# Substitutions in a minibinder against DsrE

The target is the archaeal sulfur reduction protein DsrE.

Target sequence: MADKNVFFLIRKTAKEEVASIAIDHALGCLTVLEFEVEPMVAFAGDGVLNVLKEQEGMDAYGVESVEERVKMLLMSDVKVLVLKEDMDRLGITEEMITDAKEYDAEEAVTPASWEEIQKGMEEADMVMFF

Starting minibinder: DDDDLSLSNGIRIYIDPDTGKLEIFFDGDDDDDDIDEAIDALREFADLLDEEEFIDEDGNKIKVYTLEAKSRLAYFPIFFILLRYLVKN

Co-folded model of the target and the binder:
């Protein structure tokens, strides 16, 4: 069991360097300090566009995809939240969101309230804001 | 609820990837020697621009360091150093 929790709040769009760097840091927790650190990721603001299937993001919003990195989070049992309010603001439905079902992942990108995201940040030992 | 954003526990790190600047907020009641060691380790990967200390609305001391990463490749070593600080403390 992890002794410390690290919460990543990602608000930047799917510009590959920013979103991919943030997700890679979350994945890095699993590879370097797996026994002591548990990552959790939330997407908010325009960052919710990062959870879209590649086709949906390109067709509707003109954004490049980090879909494969999000799938890696889910395959690694990292809890991934997406702010429901910002999904609604941007017209994102659950059908548009990527998943990792082809890899039998049990985790899924989960719509969450701001209160749930704020609670996660308040309880975490370290919060990274991108 | 969004005025202090729960800075009373742990570390908060804000990254501006466009400028390479980082703001790192530490609990000011943590062991100063450990914080100093962490900041010294970061100097290989970032330039220290500013160091501040303030008291929040509830009376908690907060230490804030502003740094500029030497490159985007430095973000991972910076993060790893801060993780080691976190696990130690």
């Amino acid at each position: 069991m992890a002794d410390k929790n690290v919460f990543f709040l990602i608000r930047k769009t799917a510009k590959e360097e920013v979103a991919s760097i943030a997700i890679d840091h979350a994945l890095g927790c699993l590879t370097v300090l797996e026994f002591e650190v548990e990552p959790m990721v939330a997407f908010a603001g325009d960052g919710v566009l990062n959870v879209l299937k590649e086709q949906e993001g390109m067709d509707a919003y003109g954004v490049e995809s980090v879909e494969e990195r999000v799938k890696m989070l889910l395959m690694s049992d990292v809890k991934v939240l997406v702010l429901k309010e910002d999904m609604d603001r941007l017209g994102i439905t659950e059908e548009m969101i990527t998943d990792a079902k082809e890899y039998d992942a049990e985790e899924a990108v989960t719509p969450a309230s701001w209160e749930e995201i704020q609670k996660g940040m308040e309880e975490a030992d370290m919060v990274m804001f991108f | 609820d969004d005025d202090d954003l729960s800075l009373s526990n742990g570390i908060r790190i804000y990254i501006d990837p466009d400028t390479g600047k980082l703001e790192i907020f530490f609990d000011g009641d943590d062991d100063d020697d450990d914080i100093d060691e962490a900041i010294d380790a970061l100097r290989e990967f970032a330039d220290l621009l500013d160091e501040e200390e303030f008291i929040d609305e509830d009376g908690n001391k907060i230490k804030v360091y502003t740094l500029e990463a030497k490159s985007r490749l430095a973000y991972f070593p910076i993060f790893f150093i801060l993780l080691r600080y976190l696990v130690k403390n």

All structures and binding changes described here were predicted by computation, not observed in experiments.

## R12F + I15L

The binder's R12 hydrogen-bonded to the backbone of target M121 and rested on V127 and F129. Its strand neighbor I15 touched target M128 and F130 and paired with the F129 backbone.

The mutant came out behind in the prediction, so the starting design remained the reference. L15 kept the isoleucine's contacts, and F12 still reached V127 and F129. A phenyl ring cannot donate a hydrogen bond, however, and losing the link to M121 probably mattered.

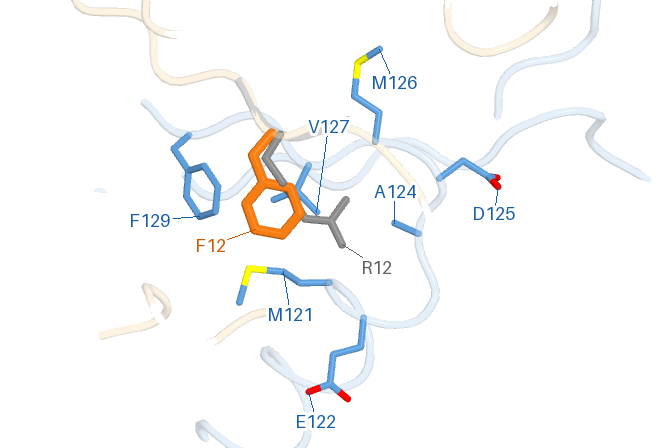
R12F near target M121, V127 and F129, with the old side chain in gray, the new one in orange and target residues in blue. In every panel, a dashed line is a polar contact in that particular model; the text goes by what most predictions agree on, which may be fewer bonds.

## R12Y + V87M

Here R12 became tyrosine, while V87, a binder helix residue lying against target E36, became methionine.

This pair was computed to be unfavorable. M87 met target K4 and F35, and binder R84 gained a salt bridge to target E34. Despite its hydroxyl, Y12 also missed the M121 backbone, suggesting that an aromatic ring could not replace a flexible donor.

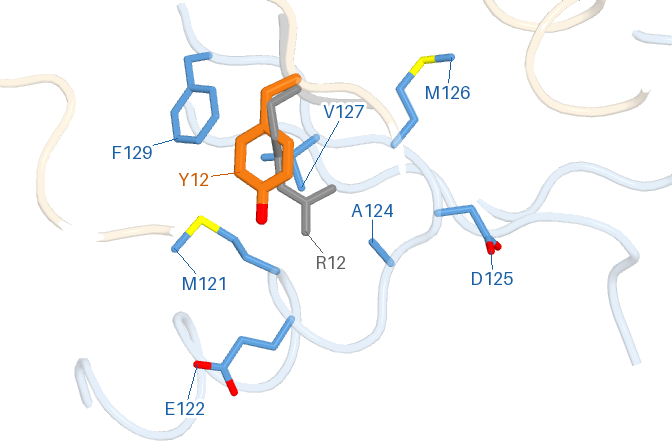
R12Y beside target M121, V127 and F129.

## L5F + I13K

Binder L5 touched target F129 from a loop. I13 sat against target M126 and M128, with backbone hydrogen bonds to V127 and F129.

The substitutions were expected to hurt badly, and no reliable binding arrangement emerged. Pushing a charged lysine between methionines was a plausible cause, although L5F may have contributed.

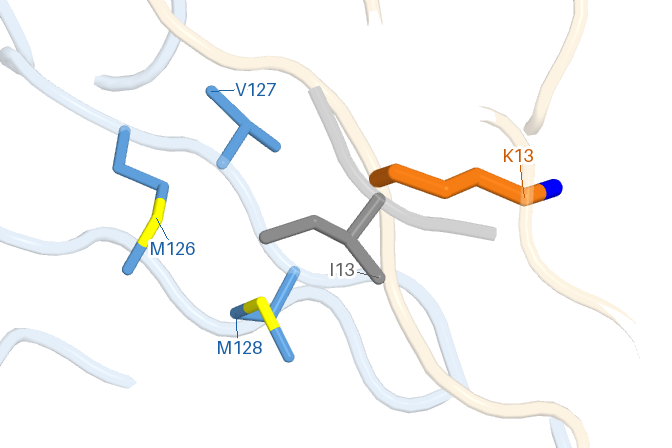
I13K with target M126, V127 and M128.

## D3N + F76R

The binder's D3 had no lasting contact with the target, and its F76 only grazed target H25.

The mutant was predicted to diminish binding. N3 brushed target Q118, R76 stayed at the fringe of H25, and binder L83 lost touch with target M126. These small changes offered no clear explanation.

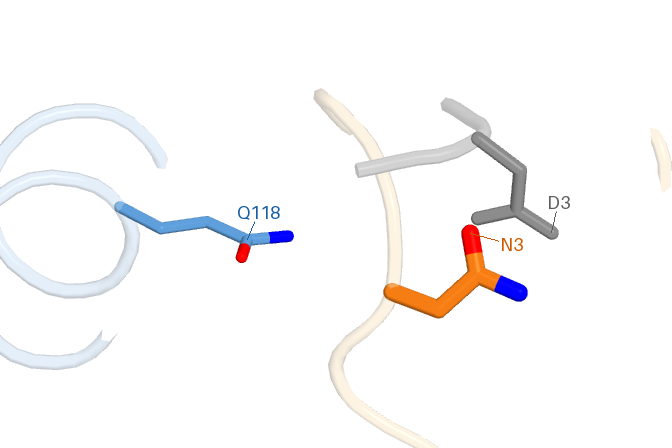
D3N near target Q118, with the old binder overlaid on the new pose.

## R12I + L86F

These substitutions replaced R12, the donor to target M121, and L86, which nestled against target K4, D125 and M126 from the binder's helix.

The mutant fell far behind in the prediction, with no dependable placement on the target. Isoleucine had no side-chain donor, and phenylalanine may have fit the leucine's space poorly, but their effects could not be separated.

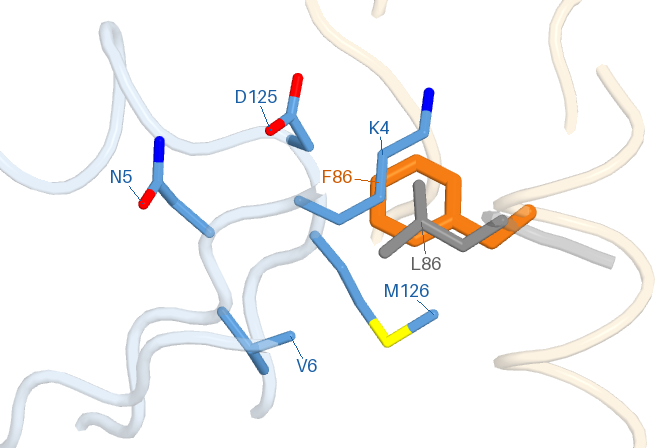
L86F among target K4, V6, D125 and M126.

## S6L + I15K + F80Y

On the binder, S6 made no persistent contact, I15 lay against target M128 and F130, and F80 touched target V32.

Together, the changes were computed to be strongly unfavorable, leaving the complex uncertain. Lysine at the hydrophobic position 15 was the likeliest culprit, though none of the three was tested alone.

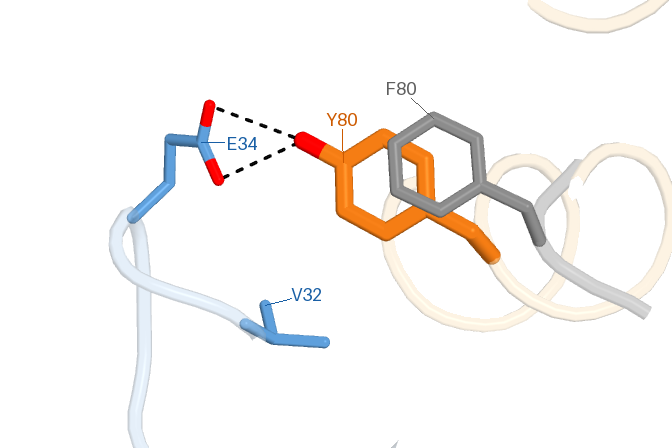
F80Y near target V32 and E34.

## P17A + F76D + N89E

Binder P17, just beyond the first strand, touched target V18. F76 and the terminal N89 only skimmed target H25 and K4, respectively.

This mutant came out ahead in the prediction and became the reference. A17 formed a backbone hydrogen bond with target F129 and leaned on F130. D76 hydrogen-bonded to H25, while E89 made no regular contact.

The binder's strand also slid by two residues, so I13 took over the pairing with target D125 and V127 from I11. Binder R12 now reached the backbones of target E122 and A124 as well as M121, and N9 bonded to target D125. Proline lacks a backbone NH, so replacing it may have allowed this new register, although D76 could also have helped.

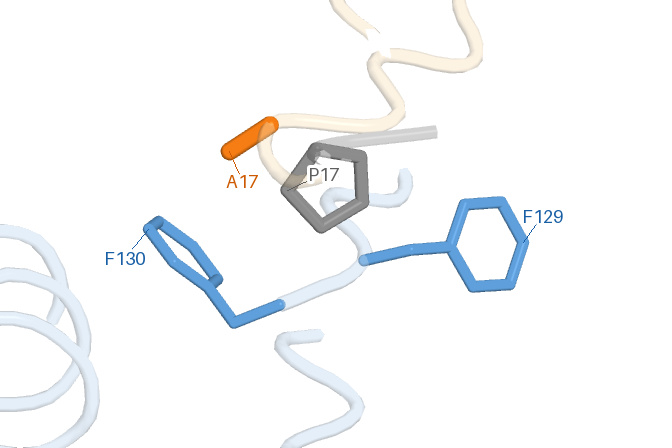
P17A beside target F129 and F130, with the old binder overlaid on the new pose.

## N9S + D16A + D76P

In the new reference, binder N9 bonded to target D125 and D76 to target H25. Binder D16 touched target F129 and formed a salt bridge with target R11.

These substitutions were expected to hurt. S9 and A16 lost their contacts, P76 scarcely reached H25, and I11 resumed its earlier strand pairing. The removed polar groups may collectively have favored the newer register.

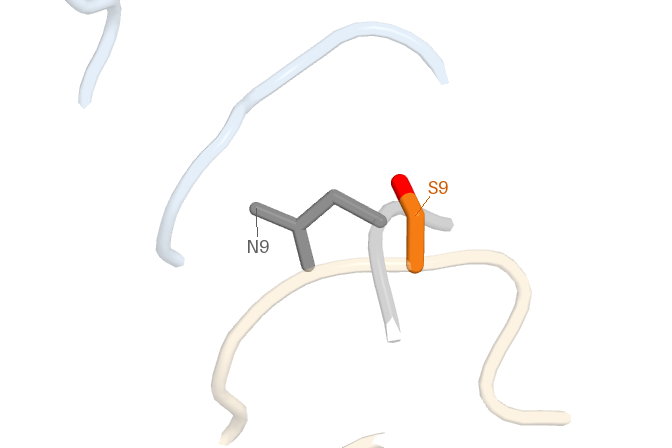
N9S with the old binder overlaid on the new pose and no target residue close enough to show.

## R12K + D18N

Binder R12 donated hydrogen bonds to the backbones of target M121, E122 and A124. The binder's D18 formed a salt bridge with the target's K12.

The pair was predicted to boost binding and was carried forward. The binder's new K12 preserved those backbone bonds and settled against target A124 and D125, while N18 gave up the salt bridge and touched target F130. Lysine's compact ammonium group may suit the carbonyls exposed at the end of the target's helix, though the gain could also have come from N18.

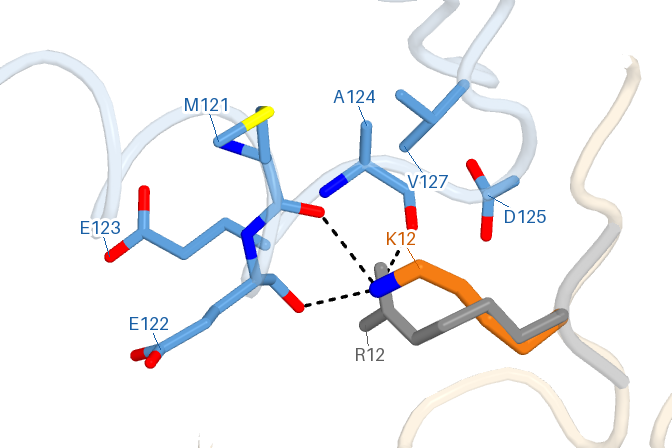
R12K with target M121, E122, A124 and D125.

## D3L + I13V

Binder D3 still lacked a regular partner. I13 now paired with the backbones of target D125 and V127 and rested on M126.

The mutant was computed to be highly unfavorable. L3 found no partner, and V13 kept M126 and V127 but lost the D125 bond. Binder N9 also let go of D125, and binder K12 of M121. The smaller valine may have seated the strand less well, although D3L could not be excluded.

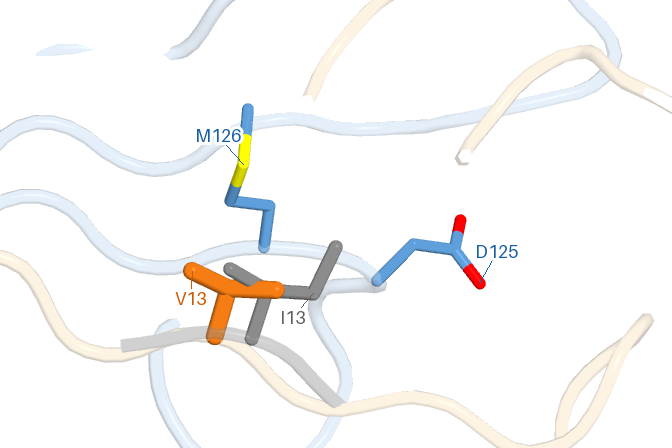
I13V next to target D125 and M126.

## A17T + F80R

The binder's A17 paired with the backbone of target F129 and touched F130, while F80 rested on target V32.

This combination was expected to help, and it became the reference. T17 kept the alanine's contacts and added a side-chain hydrogen bond to the F129 backbone, plausibly securing the end of the strand. R80 had no stable target contact, so the phenylalanine's contact with V32 appeared dispensable.

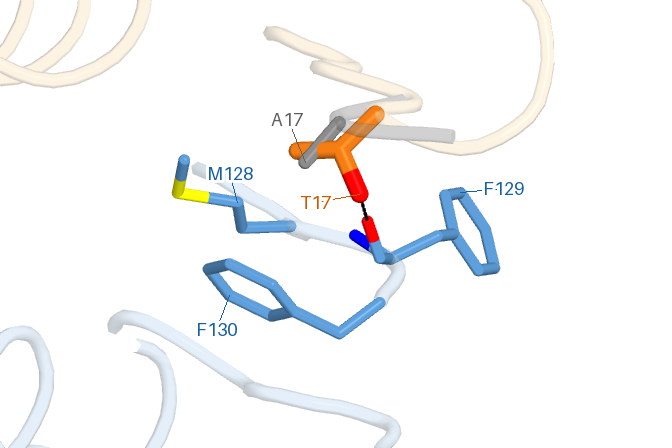
A17T alongside target M128, F129 and F130.

## N9G + L22I + Y75L

Binder N9 hydrogen-bonded to target D125 and the backbone of target D3, and also touched K4. L22 had no consistent target contact, and Y75 brushed target H25 and M128.

The mutant came out about level in the prediction, and the reference was kept. G9 only grazed K4, neither I22 nor L75 engaged the target, and binder T17 gained contact with M128. N9's bonds therefore seemed nonessential, unless the other changes compensated.

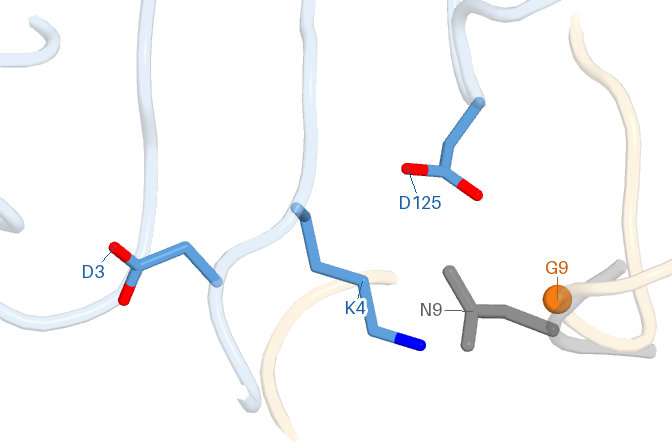
N9G near target D3, K4 and D125.

## K12G + L86K + V87I

Binder K12 capped the target's helix at M121, E122 and A124. L86 lay against target K4, D125 and M126, with a backbone hydrogen bond to K4, while V87 just reached target K4 and V37.

The mutant was predicted to diminish binding sharply, and its position on the target was unresolved. Glycine removed the capping group, while K86 would have put a positive charge beside target K4 and M126. Either could have been damaging.

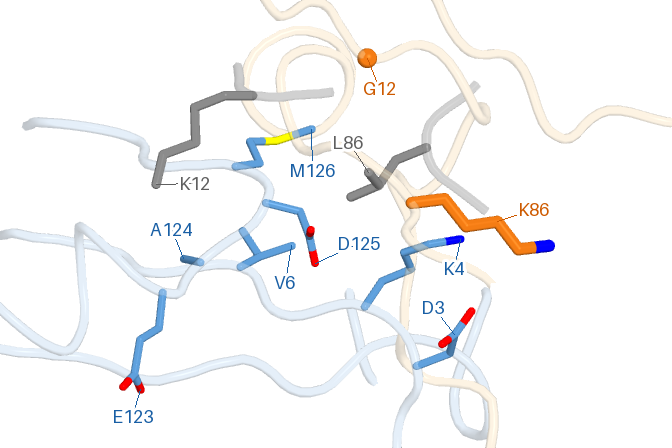
K12G and L86K near target K4, A124, D125 and M126, with the mutant overlaid on the reference pose.

## I15L + D16G

The binder's I15 paired with the backbones of target V127 and F129 and touched M128. D16 lay against F129.

This mutant came out well behind in the prediction. The binder shifted, L15 touched F130 without the old backbone pairing, and G16 lost contact. Leucine had preserved pairing in the starting register, so the flexible glycine, a poor strand former, may have driven the disruption.

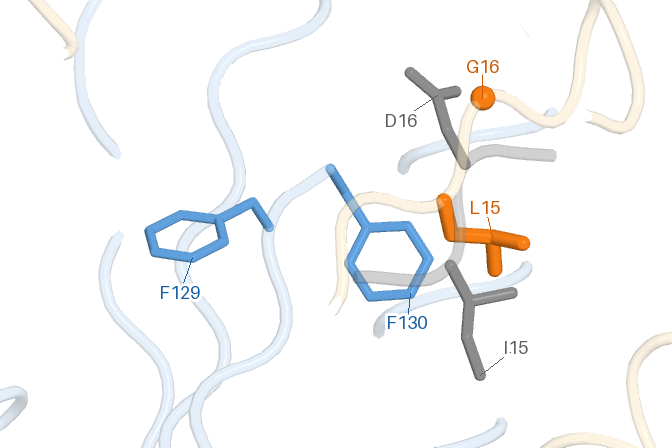
I15L and D16G near target F129 and F130, with the old binder overlaid on the new pose.

## K12N + D16E

Asparagine replaced binder K12, the donor to target M121, E122 and A124, and glutamate replaced D16 beside target F129.

The changes were expected to hurt considerably. N12 merely touched F129, E16 was disengaged, and I11 took the D125 pairing back from I13. Asparagine, shorter and uncharged, probably could not hold the helix end as lysine had, though D16E may have added to the loss.

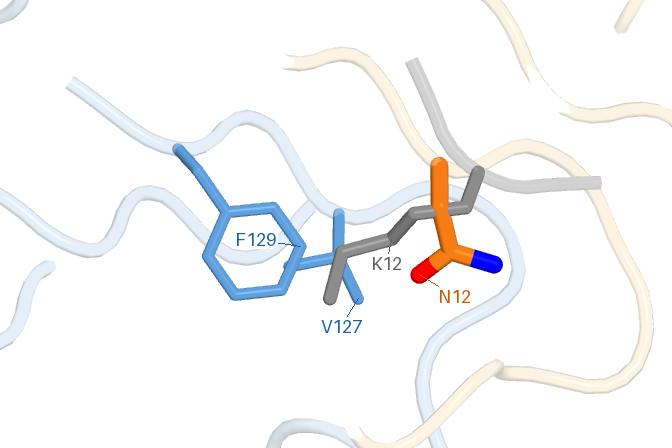
K12N near target V127 and F129, with the old binder overlaid on the new pose.

## N9H + L86S

Binder N9 bonded to target D3 and D125, while L86 filled the adjoining space by target K4, D125 and M126.

The pair was computed to be very unfavorable. The binder moved, H9 lost contact, and S86 retained only the backbone bond to K4. Since the N9G mutant had been tolerated, losing the leucine's hydrophobic bulk seemed the likelier cause.

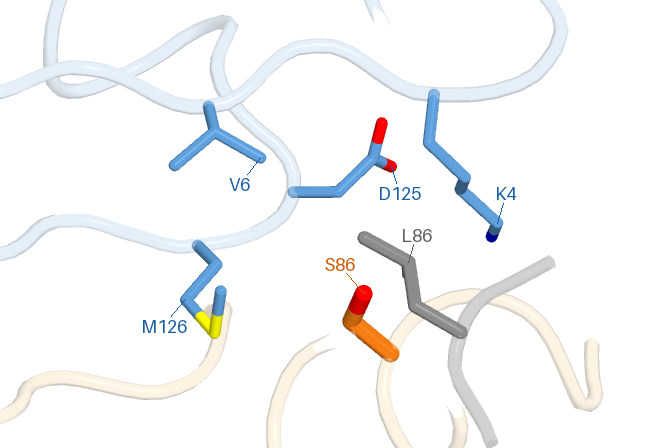
L86S with target K4, V6, D125 and M126.

## I13T + L86V

Binder I13 and L86 both touched target M126, one from the strand and the other from the helix.

A large drop in binding was predicted. T13 slipped along to pair with target V127 and F129 and touch M128, while V86 kept K4 and D125 but no longer reached M126. Shrinking both side chains probably left that methionine poorly covered.

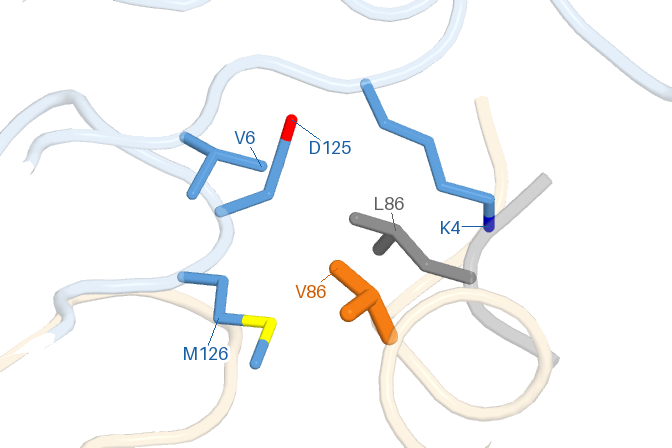
L86V with target K4, V6, D125 and M126.

## The resulting design

The best design carried R12K + P17T + D18N + F76D + F80R + N89E. It came out far ahead of the start in the prediction, with a confidently modelled interface.

Final sequence: DDDDLSLSNGIKIYIDTNTGKLEIFFDGDDDDDDIDEAIDALREFADLLDEEEFIDEDGNKIKVYTLEAKSRLAYDPIFRILLRYLVKE

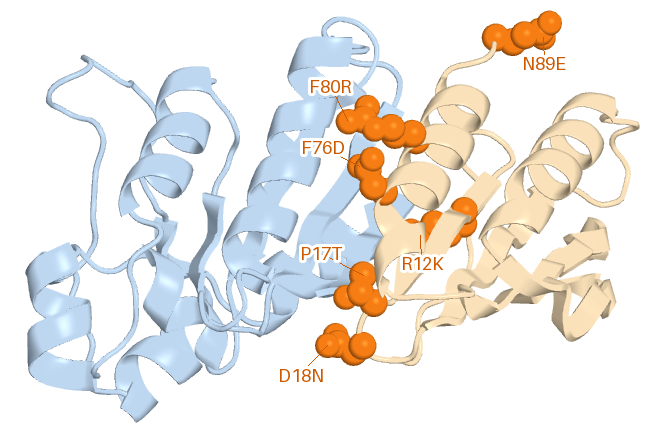
The final complex, with the target in pale blue, the binder in pale orange and side chains that differ from the start as orange spheres.

## What DsrE wants from a binder

The predictions favored a binder strand paired along target D125 to F129 through positions 13, 15 and 17. Isoleucine suited positions 13 and 15, against target M126 and M128. Position 17 did better with a free backbone NH, and threonine's hydroxyl added a further link to F129. Position 12 called for a long, positively charged donor, preferably lysine, aimed at the backbone of target M121, E122 and A124.

On the binder's helix, F79, L83 and L86 formed a hydrophobic face around target M126, with F79 also reaching F8, H25, C29 and M128. F79 and L83 were never substituted, so their importance rested on contacts alone. Positions 9 and 80 appeared more forgiving.

The predictions argued against aromatic, aliphatic or short residues at position 12, smaller or charged residues at 13, and replacing I15, D16 or L86. Because substitutions always came in groups, these preferences remain inferences from recurring patterns.